# Reading a Nanobody Interface: Swaps Against a Flavobacterial Rhodanese-Related Sulfurtransferase

The target is a rhodanese-related sulfurtransferase from Flavobacteriaceae, possibly one domain of the full protein. The binder is a nanobody, a single antibody domain that reaches its target mainly through three loops: CDR1, CDR2 and CDR3.

Target sequence: MRSLLSVLIINLFFSCTNAQEDKSISTIALKKIVSKNNIQLLDVRTPKEIDEGYIIGARFANFYDKDFYKNASSQLDKSKPVYLYCRSGKRSEKSAKILQENGFVTFNVIGGYNQWKKENN

Starting binder sequence: QVQLQESGGGLVQAGDSLRLSCTTSGSIDDIATVGWFRQAPGEEREFGASISDSGAKKYADSVKGRFTISRDNAKNTVYLQMNSLKAEDTAVYYCAASDGVDADSVSEVDYWGQGTQVTVSS

Modelled complex:
């Protein structure tokens, strides 16, 4: 009786989490989309990282800024998907959750700028 | 899911040296920077030192010239060599890891160790 209720609660929790958690895209798929036009590509890395290189066409909002959401959302249109990347994907995953909680549709770029660099050099 | 394991804390006398170790495990590719923060009783955590995966090192002014950070990639371990210790260095020392190339503020830290006590007696 009680163990079934505990399992049900855990499953409902995971279902809600999964619904918010992941839309993601590979760097290979991102390359195709960037070539087609005018996507909203957000680089959430630090300025120092961006100075060393970035994906052409990216907009910038440092995830570690306390004003991250204000800085990001001011550059974005909620009616269009947002593609997010960072160095490896972790900061952009967290950034995506923040944007999703505020009504954006987001895609996290798997492997981040590290993977992009490997494929585009 | 990165784990940080500190070791090397203890009680020493002013002027002594001590070496802290921080071993990282788990999703290591998510880590660009490892470093050390410290917290004296009643104080906030403050930055001590950091080393990026490119080898770039950063030190707080209060420890520059006395502390040296280094990395052994084969062991996934970062060391903090603390020389010429002072009573004011007494604190809990926390290993810290960040996905970003800077980790010199608490807000930039993504993972924390449990902390290791360093006590410097006069």
């Amino acid at each position: 009786m009680r163990s079934l209720l505990s399992v049900l609660i855990i499953n409902l929790f995971f279902s809600c989490t999964n619904a918010q958690e992941d839309k993601s895209i590979s760097t290979i798929a991102l390359k195709k989309i960037v070539s087609k036009n005018n996507i909203q590509l957000l680089d959430v890395r630090t300025p120092k990282e961006i100075d060393e290189g970035y994906i052409i066409g990216a907009r910038f909002a440092n995830f570690y800024d306390k004003d991250f959401y204000k800085n990001a959302s001011s550059q974005l249109d909620k009616s269009k998907p947002v593609y997010l990347y960072c160095r490896s994907g972790k900061r952009s995953e967290k950034s995506a959750k923040i944007l999703q909680e505020n009504g954006f549709v987001t895609f996290n770029v798997i492997g981040g700028y590290n993977q992009w660099k490997k494929e585009n050099n | 899911q990165v784990q940080l394991q500190e070791s090397g804390g203890g009680l020493v006398q002013a002027g002594d040296s001590l070496r802290l170790s921080c071993t990282t495990s788990g999703s290591i590719d998510d880590i660009a920077t490892v470093g050390w923060f410290r917290q004296a009783p009643g104080e906030e955590r403050e930055f001590g030192a950091s080393i990026s995966d490119s080898g770039a090192k950063k030190y707080a002014d209060s420890v520059k010239g006395r502390f040296t950070i280094s990395r052994d990639n084969a062991k996934n371990t970062v060391y903090l060599q603390m020389n010429s210790l002072k009573a004011e260095d007494t604190a809990v020392y926390y290993c810290a890891a960040s996905d970003g190339v800077d980790a010199d503020s608490v807000s930039e830290v993504d993972y924390w160790g449990q902390g290791t006590q360093v006590t410097v007696s006069s």

Residues in both chains are numbered sequentially as shown, not by an antibody scheme.

The site on the target combines helix residues K48, E49, K90, R91 and K94 with loop residues T46, F63, Y64, C86, R87, S88 and G89. It is strongly basic, with one acid (E49) and two aromatic residues (F63 and Y64) among the positive charges. The starting binder carries many aspartates in its loops: D29 and D30 in CDR1, D53 in CDR2, and D99, D102 and D110 in CDR3.

Both the structures and the effects described here were computed, by modelling each complex and judging its interface; nothing was measured, and whether any design really binds is unknown. Each trial altered the running best, and its swaps were carried forward only if the prediction improved. The starting binder was the first running best, but its model gave no dependable placement on the target, so its contacts could not be assigned.

## 1. D53→R/E108→D

The first trial paired a charge reversal in CDR2 with a shortened acid in CDR3. What D53 and E108 touched beforehand was unknown.

Should the binder carry D53→R/E108→D, its affinity for the target was predicted to fall. The starting binder remained the running best. The new model was no more dependable, so no contacts explain the result. One plausible inference is that R53 brought positive charge towards an already basic site.

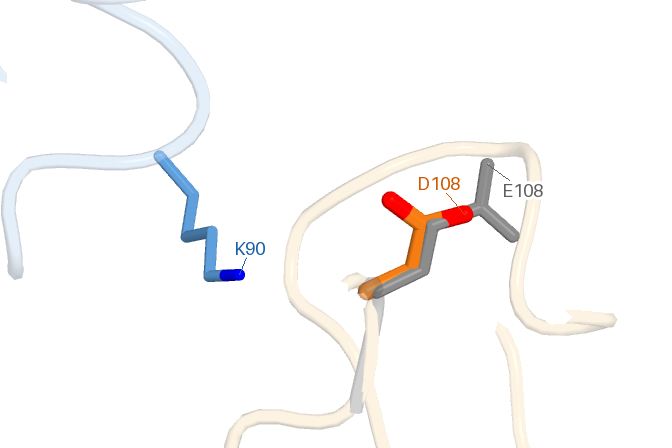
Close-up of E108→D near the target's K90, with the old side chain in gray, the new one in orange and the target's residue in blue. Throughout, dashed lines are the polar contacts of just the one model drawn; some don't hold up in repeat predictions, and the text doesn't count them.

## 2. D29→F/G100→R

Here an acid in CDR1 became a large aromatic, and a glycine in CDR3, which has no side chain, became a long, positively charged arginine. The earlier contacts of both were unresolved.

Given D29→F/G100→R, the variant was expected to fall short of the running best in binding the target, and neither swap was kept. The pose stayed uncertain. Both swaps made the binder more positive, which probably suits a basic surface poorly.

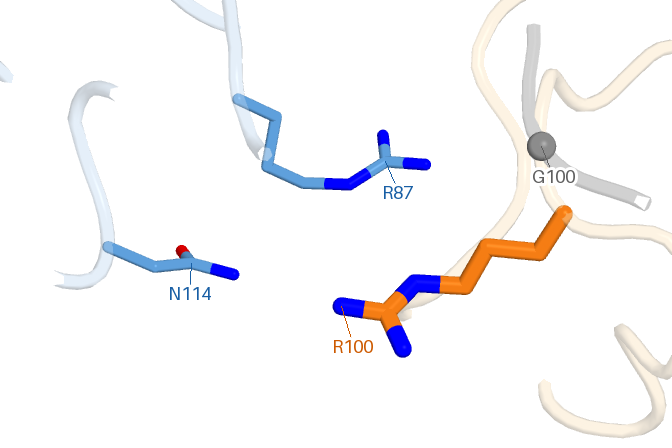
Close-up of G100→R with the target's R87 and N114.

## 3. D29→E/D30→Q

This trial stayed within CDR1. D29→E kept the negative charge on a longer side chain, while D30→Q replaced an acid with a neutral, polar residue. Neither original aspartate had a known contact.

For D29→E/D30→Q, binder against the target, the prediction was essentially no change from the running best, which stayed as it was. No reliable contacts emerged. The result suggests that the charge on D30 was not essential, at least with an acid kept at 29.

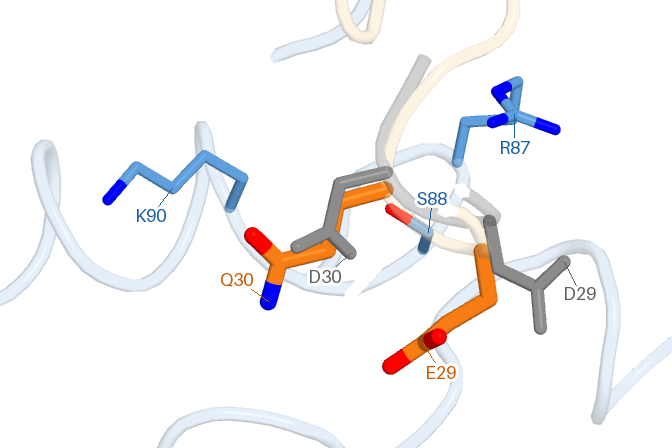
Close-up of D29→E and D30→Q with the target's R87, S88 and K90.

## 4. D30→Q/D110→V

D30→Q returned, now joined by D110→V near the end of CDR3, which exchanged an acid for a small hydrophobic residue. The contacts of D110 were still unknown.

Should the binder carry D30→Q/D110→V, its affinity for the target was predicted to fall, so the running best was unchanged. The model again left the contacts open. Since D30→Q had just appeared without a penalty, the loss of charge at 110 is a reasonable suspect, though this trial did not isolate it.

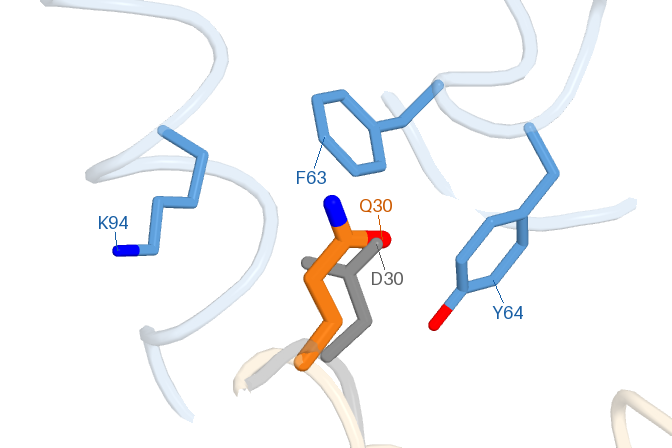
Close-up of D30→Q with the target's F63, Y64 and K94.

## 5. S98→L/D102→L/D110→S/Y111→N

Four CDR3 positions changed together. Leucine replaced a small polar residue at 98 and an acid at 102, serine replaced the acid at 110, and asparagine replaced the aromatic at 111. None had an established contact.

Given these four swaps, the variant was expected to fall short of the running best in binding the target, and all were dropped. With no trustworthy pose, the cause cannot be assigned. The loss of two negative charges from a loop meant for a basic site may have contributed.

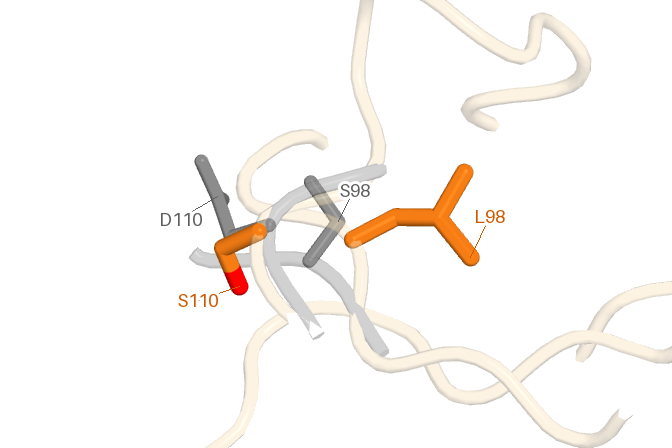
Close-up of S98→L and D110→S, with no target residue close enough to be drawn.

## 6. S98→P/V101→I/D102→I/D110→Y

This CDR3 set put a rigid proline at 98, slightly enlarged the hydrophobic residue at 101, and again replaced the acids at 102 and 110, this time with isoleucine and tyrosine. The original contacts remained unknown.

For this set, binder against the target, the prediction was a regression from the running best, which stayed in place. The contacts were still unresolved. As in the previous trial, two acids had gone, and that shared feature is the simplest candidate explanation.

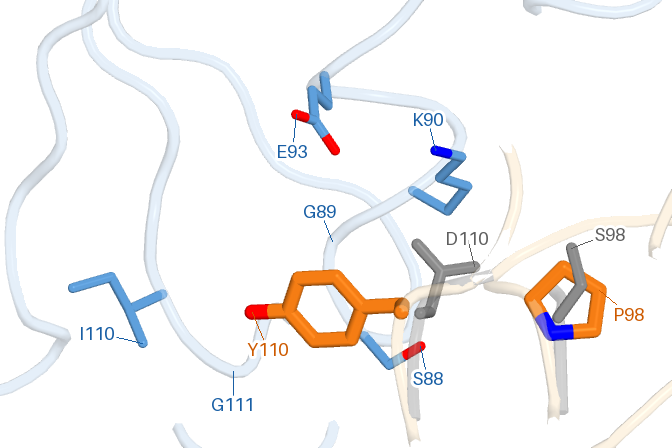
Close-up of S98→P and D110→Y with the target's S88, G89, K90, E93, I110 and G111.

## 7. D99→E/D110→W

D99→E lengthened an acidic side chain in CDR3 while keeping its charge. D110→W replaced an acid with the largest aromatic. Neither aspartate had a settled contact.

Should the binder carry D99→E/D110→W, its affinity for the target was predicted to fall, and the running best stood. No dependable contacts appeared. Tryptophan offers ample surface but no negative charge, which may matter near lysines and arginines.

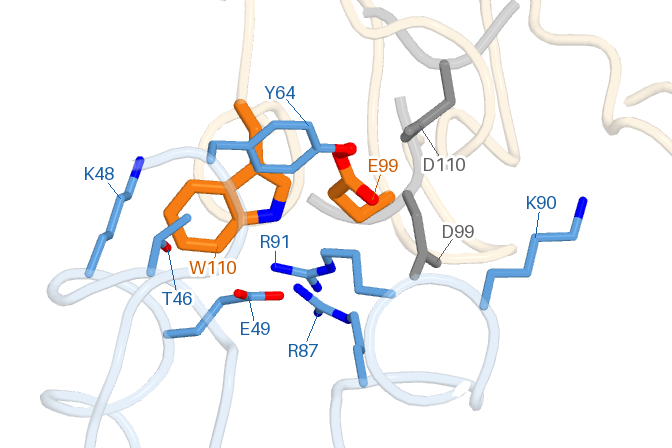
Close-up of D99→E and D110→W with the target's T46, K48, E49, Y64, R87, K90 and R91.

## 8. I31→M/D99→P/G100→W/Y111→V

One CDR1 swap joined three in CDR3. Methionine replaced isoleucine at 31, proline replaced the acid at 99, tryptophan filled the glycine position at 100, and valine replaced the aromatic at 111. Their prior contacts were undefined.

Given this set, the variant was expected to fall short of the running best in binding the target, and nothing was carried forward. The contacts stayed unclear, so the four effects cannot be separated. D99→P removed both a charge and some backbone freedom, a possible cost.

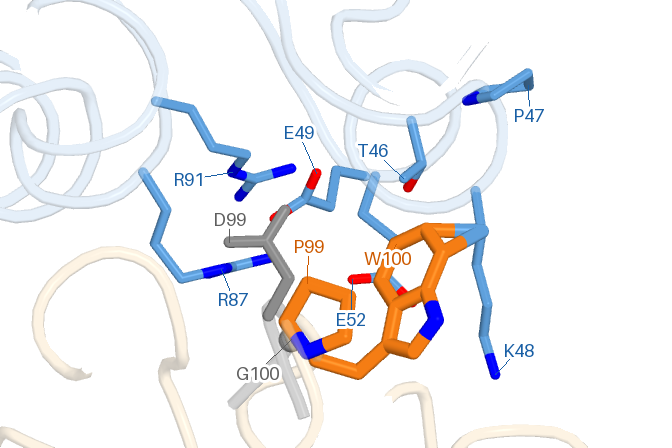
Close-up of D99→P and G100→W with the target's T46, P47, K48, E49, E52, R87 and R91.

## 9. D29→S/A32→N/D53→F/Y111→E

This trial spanned all three loops. Serine and phenylalanine replaced the acids at 29 and 53, asparagine enlarged the alanine at 32, and glutamate replaced tyrosine at 111. No earlier contact was known for any of them.

For this set, binder against the target, the prediction was a regression from the running best, which remained unchanged. The model gave no reliable contacts. Two acids were lost and only one gained, so a weaker overall attraction to the basic site is one possible reading.

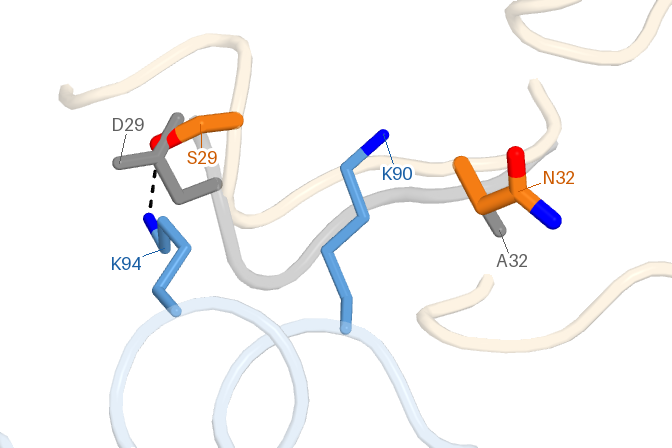
Close-up of D29→S and A32→N with the target's K90 and K94.

## 10. D30→W/S107→M

Two polar residues became large and more hydrophobic: D30 in CDR1 and S107 in CDR3. The contacts of both were still unknown.

Should the binder carry D30→W/S107→M, its affinity for the target was predicted to rise. This design became the new running best, with both swaps carried forward. W30 now formed a backbone hydrogen bond to the target's R87 and its side chain lay against K90, while M107 rested on K66. The added packing surface probably helped, but the two swaps were not tested apart.

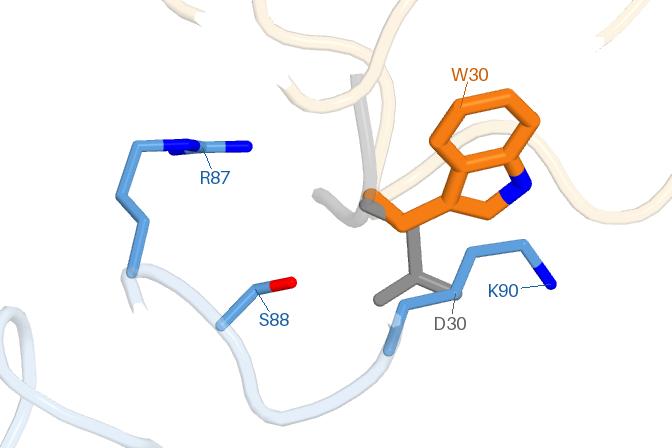
Close-up of D30→W with the target's R87, S88 and K90.

## 11. W30→Y/D99→E/Y111→H

In the running best, W30 had its backbone bond to R87 and its packing against K90. D99 was a hub: it formed salt bridges with R87 and R91, a hydrogen bond to S88 and backbone hydrogen bonds to Y64, R87 and R91, and it packed against K90 and R91. Y111 only grazed K90. The swaps were a smaller aromatic at 30, a longer acid at 99 and histidine at 111.

Given W30→Y/D99→E/Y111→H, the variant was expected to fall far short of the running best in binding the target, and all three were discarded. The dependable pose was lost. Since E99 kept its charge, the extra length may have disturbed the crowded network around D99.

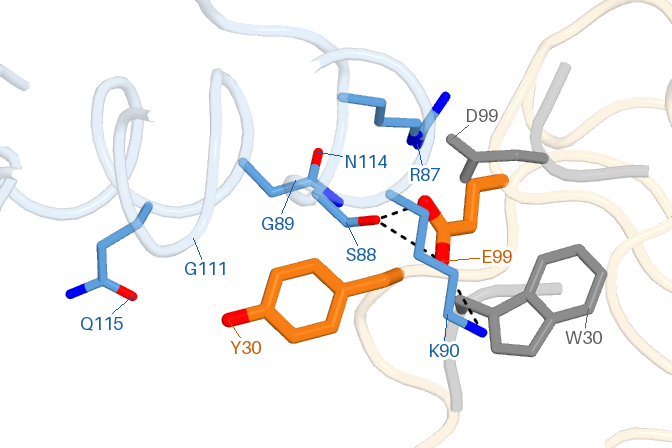
Close-up of W30→Y and D99→E with the target's R87, S88, G89, K90, G111, N114 and Q115.

## 12. I31→D/V101→Y/E108→L

I31 made slight contact with the target's R87, V101 packed against E49, and E108 packed against Y64. The swaps put an acid at 31, a bulky aromatic at 101 and a hydrophobic residue at 108.

For I31→D/V101→Y/E108→L, binder against the target, the prediction was a large regression from the running best, which was kept. No reliable pose survived. The earlier contacts do not fully explain so large a drop; tyrosine may simply have been too bulky where valine had fitted.

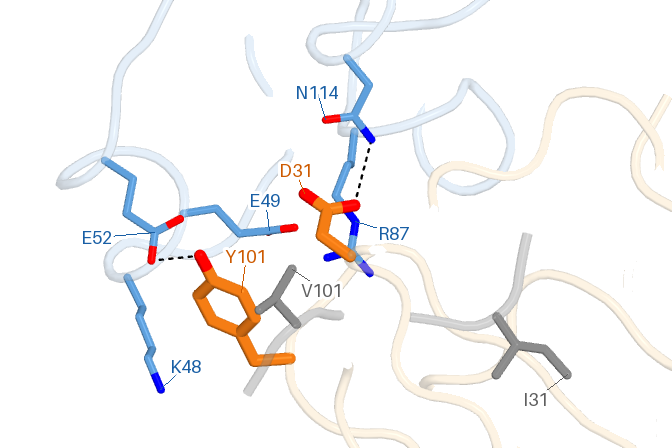
Close-up of I31→D and V101→Y with the target's K48, E49, E52, R87 and N114.

## 13. A56→S/G100→Y/D102→E/E108→K

A56, in CDR2, had no lasting contact with the target. G100 formed a backbone hydrogen bond to Y64, D102 packed against K48 and formed a salt bridge with it, and E108 packed against Y64. The swaps added a small polar group at 56, an aromatic at 100, a longer acid at 102 and a reversed charge at 108.

Should the binder carry this set, its affinity for the target was predicted to rise by a large margin. It became the new running best, with all four swaps retained. Y100 gained a hydrogen bond to T46 and packed against T46, E49, Y64 and R91. K108 still packed against Y64, joined by M107. There were costs: E102 lost the contact with K48, and bonds from S98 to Y64 and from D99's backbone to R91 disappeared, as did V101's packing on E49. The broad new contact of Y100 is the likeliest source of the gain, though the swaps came together.

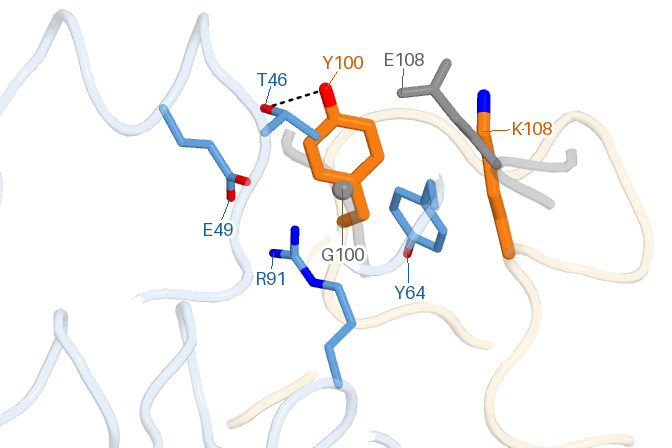
Close-up of G100→Y and E108→K with the target's T46, E49, Y64 and R91.

## 14. A32→D/Y100→L/K108→Y/D110→N

A32 lay at the edge of R87. Y100 held its hydrogen bond to T46 and its packing on T46, E49, Y64 and R91; K108 packed on Y64; and D110 packed on K90 while forming a salt bridge with K94. The swaps introduced an acid at 32, a non-aromatic residue at 100, an aromatic at 108 and a neutral amide at 110.

Given this set, the variant was expected to fall far short of the running best in binding the target, so none was kept. The model no longer settled on a pose. Leucine's side chain cannot form Y100's hydrogen bond, and asparagine lacks the charge for D110's salt bridge; either loss could have contributed.

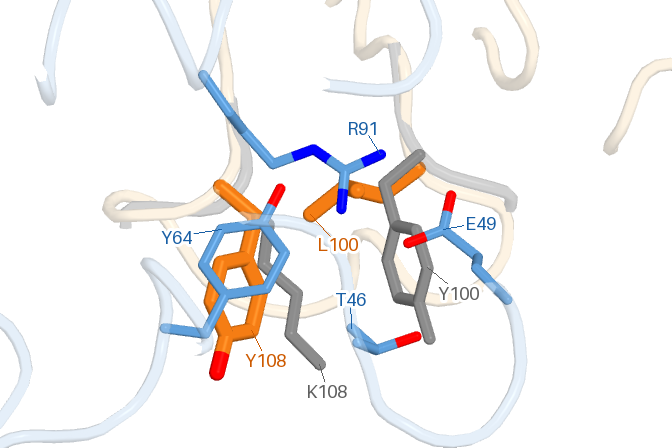
Close-up of Y100→L and K108→Y with the target's T46, E49, Y64 and R91.

## 15. V101→E/A103→L/S105→A

None of these three CDR3 residues had a lasting contact with the target in the running best. The swaps put an acid at 101, a larger hydrophobic residue at 103 and a smaller, nonpolar one at 105.

For V101→E/A103→L/S105→A, binder against the target, the prediction was an improvement on the running best. This became the new running best, carrying all three swaps. E101 formed a salt bridge with K48, and the unchanged E102 formed one too, while D53 lost its salt bridge with R87. L103 and A105 still made no lasting contact. The opposite charges around K48 offer a likely reason, although the three swaps were not separated.

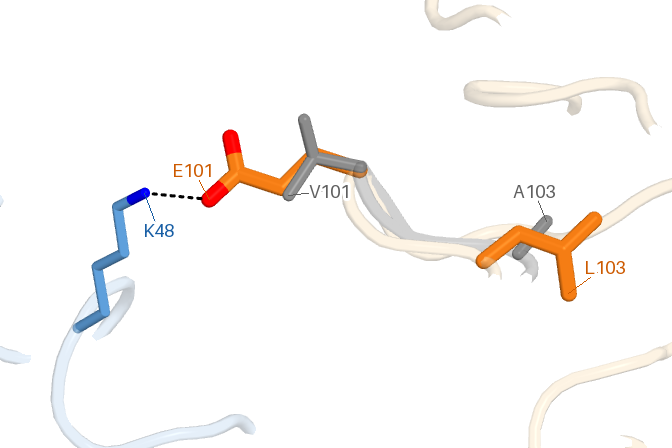
Close-up of V101→E and A103→L with the target's K48.

## 16. D53→E/Y100→R/E102→T/D110→F

D53 now made only marginal contact with R87. Y100 kept its bond to T46 and its packing on T46, E49, Y64 and R91, E102 had its salt bridge with K48, and D110 packed on K90 and paired with K94. The swaps lengthened the acid at 53, put a positive charge at 100, and replaced the acids at 102 and 110 with threonine and phenylalanine.

Should the binder carry this set, its affinity for the target was predicted to fall sharply, and the running best was left intact. The dependable pose vanished. Two acids that had faced lysines were gone, and R100 placed positive charge where Y100 had packed beside R91, so lost attraction and new repulsion are plausible causes.

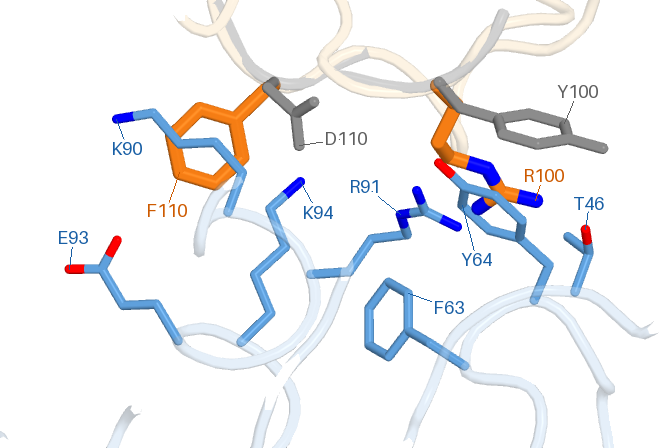
Close-up of Y100→R and D110→F with the target's T46, F63, Y64, K90, R91, E93 and K94.

## The final design

The overall best was the design from trial 15, predicted to be far better than the starting binder, with a dependable modelled interface.

Final binder sequence: QVQLQESGGGLVQAGDSLRLSCTTSGSIDWIATVGWFRQAPGEEREFGASISDSGSKKYADSVKGRFTISRDNAKNTVYLQMNSLKAEDTAVYYCAASDYEELDAVMKVDYWGQGTQVTVSS

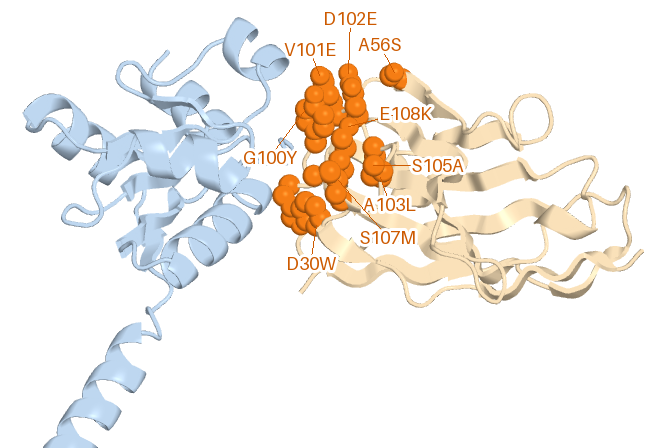
The whole final complex, with the target in pale blue, the binder in pale orange and the side chains that differ from the start as orange spheres.

## What this target wants from a binder

The predictions favor a binder that sets acids against the target's lysines and arginines and adds a few large side chains for packing. CDR3 carries most of the interface, with support from CDR1.

At 99, they favor aspartate. In the final model it pairs with R91, hydrogen-bonds to S88, packs on K90 and forms a backbone bond to R87. Glutamate and proline appeared there only in losing sets, so charge alone may not be enough. At 110, aspartate pairs with K94 and packs on K90. Valine, serine, tyrosine, tryptophan, asparagine and phenylalanine all appeared in sets that lost, always alongside other swaps. At 101 and 102, glutamates suit K48, while the hydrophobic replacements tried at 102 fared poorly in their sets.

At 100, tyrosine is favored for its combined packing and hydrogen bonding across T46, E49, Y64 and R91; arginine, tryptophan and leucine all came in losing sets. At 30, tryptophan packs on K90, and its backbone bonds to R87. At 107, methionine adds packing on Y64. Lysine at 108 also packs there, but glutamate had done so before it, so the value of its charge is unclear.

The main things to avoid are removing the acids that face K48, K94 and R91, and placing arginine at 100. Positive charge is not ruled out everywhere, as K108 shows. Position 53 is less certain: arginine, phenylalanine and glutamate all came in losing sets, yet D53's own contact with R87 faded as the design improved. Because nearly every trial combined swaps, these preferences are best treated as hypotheses to test one position at a time.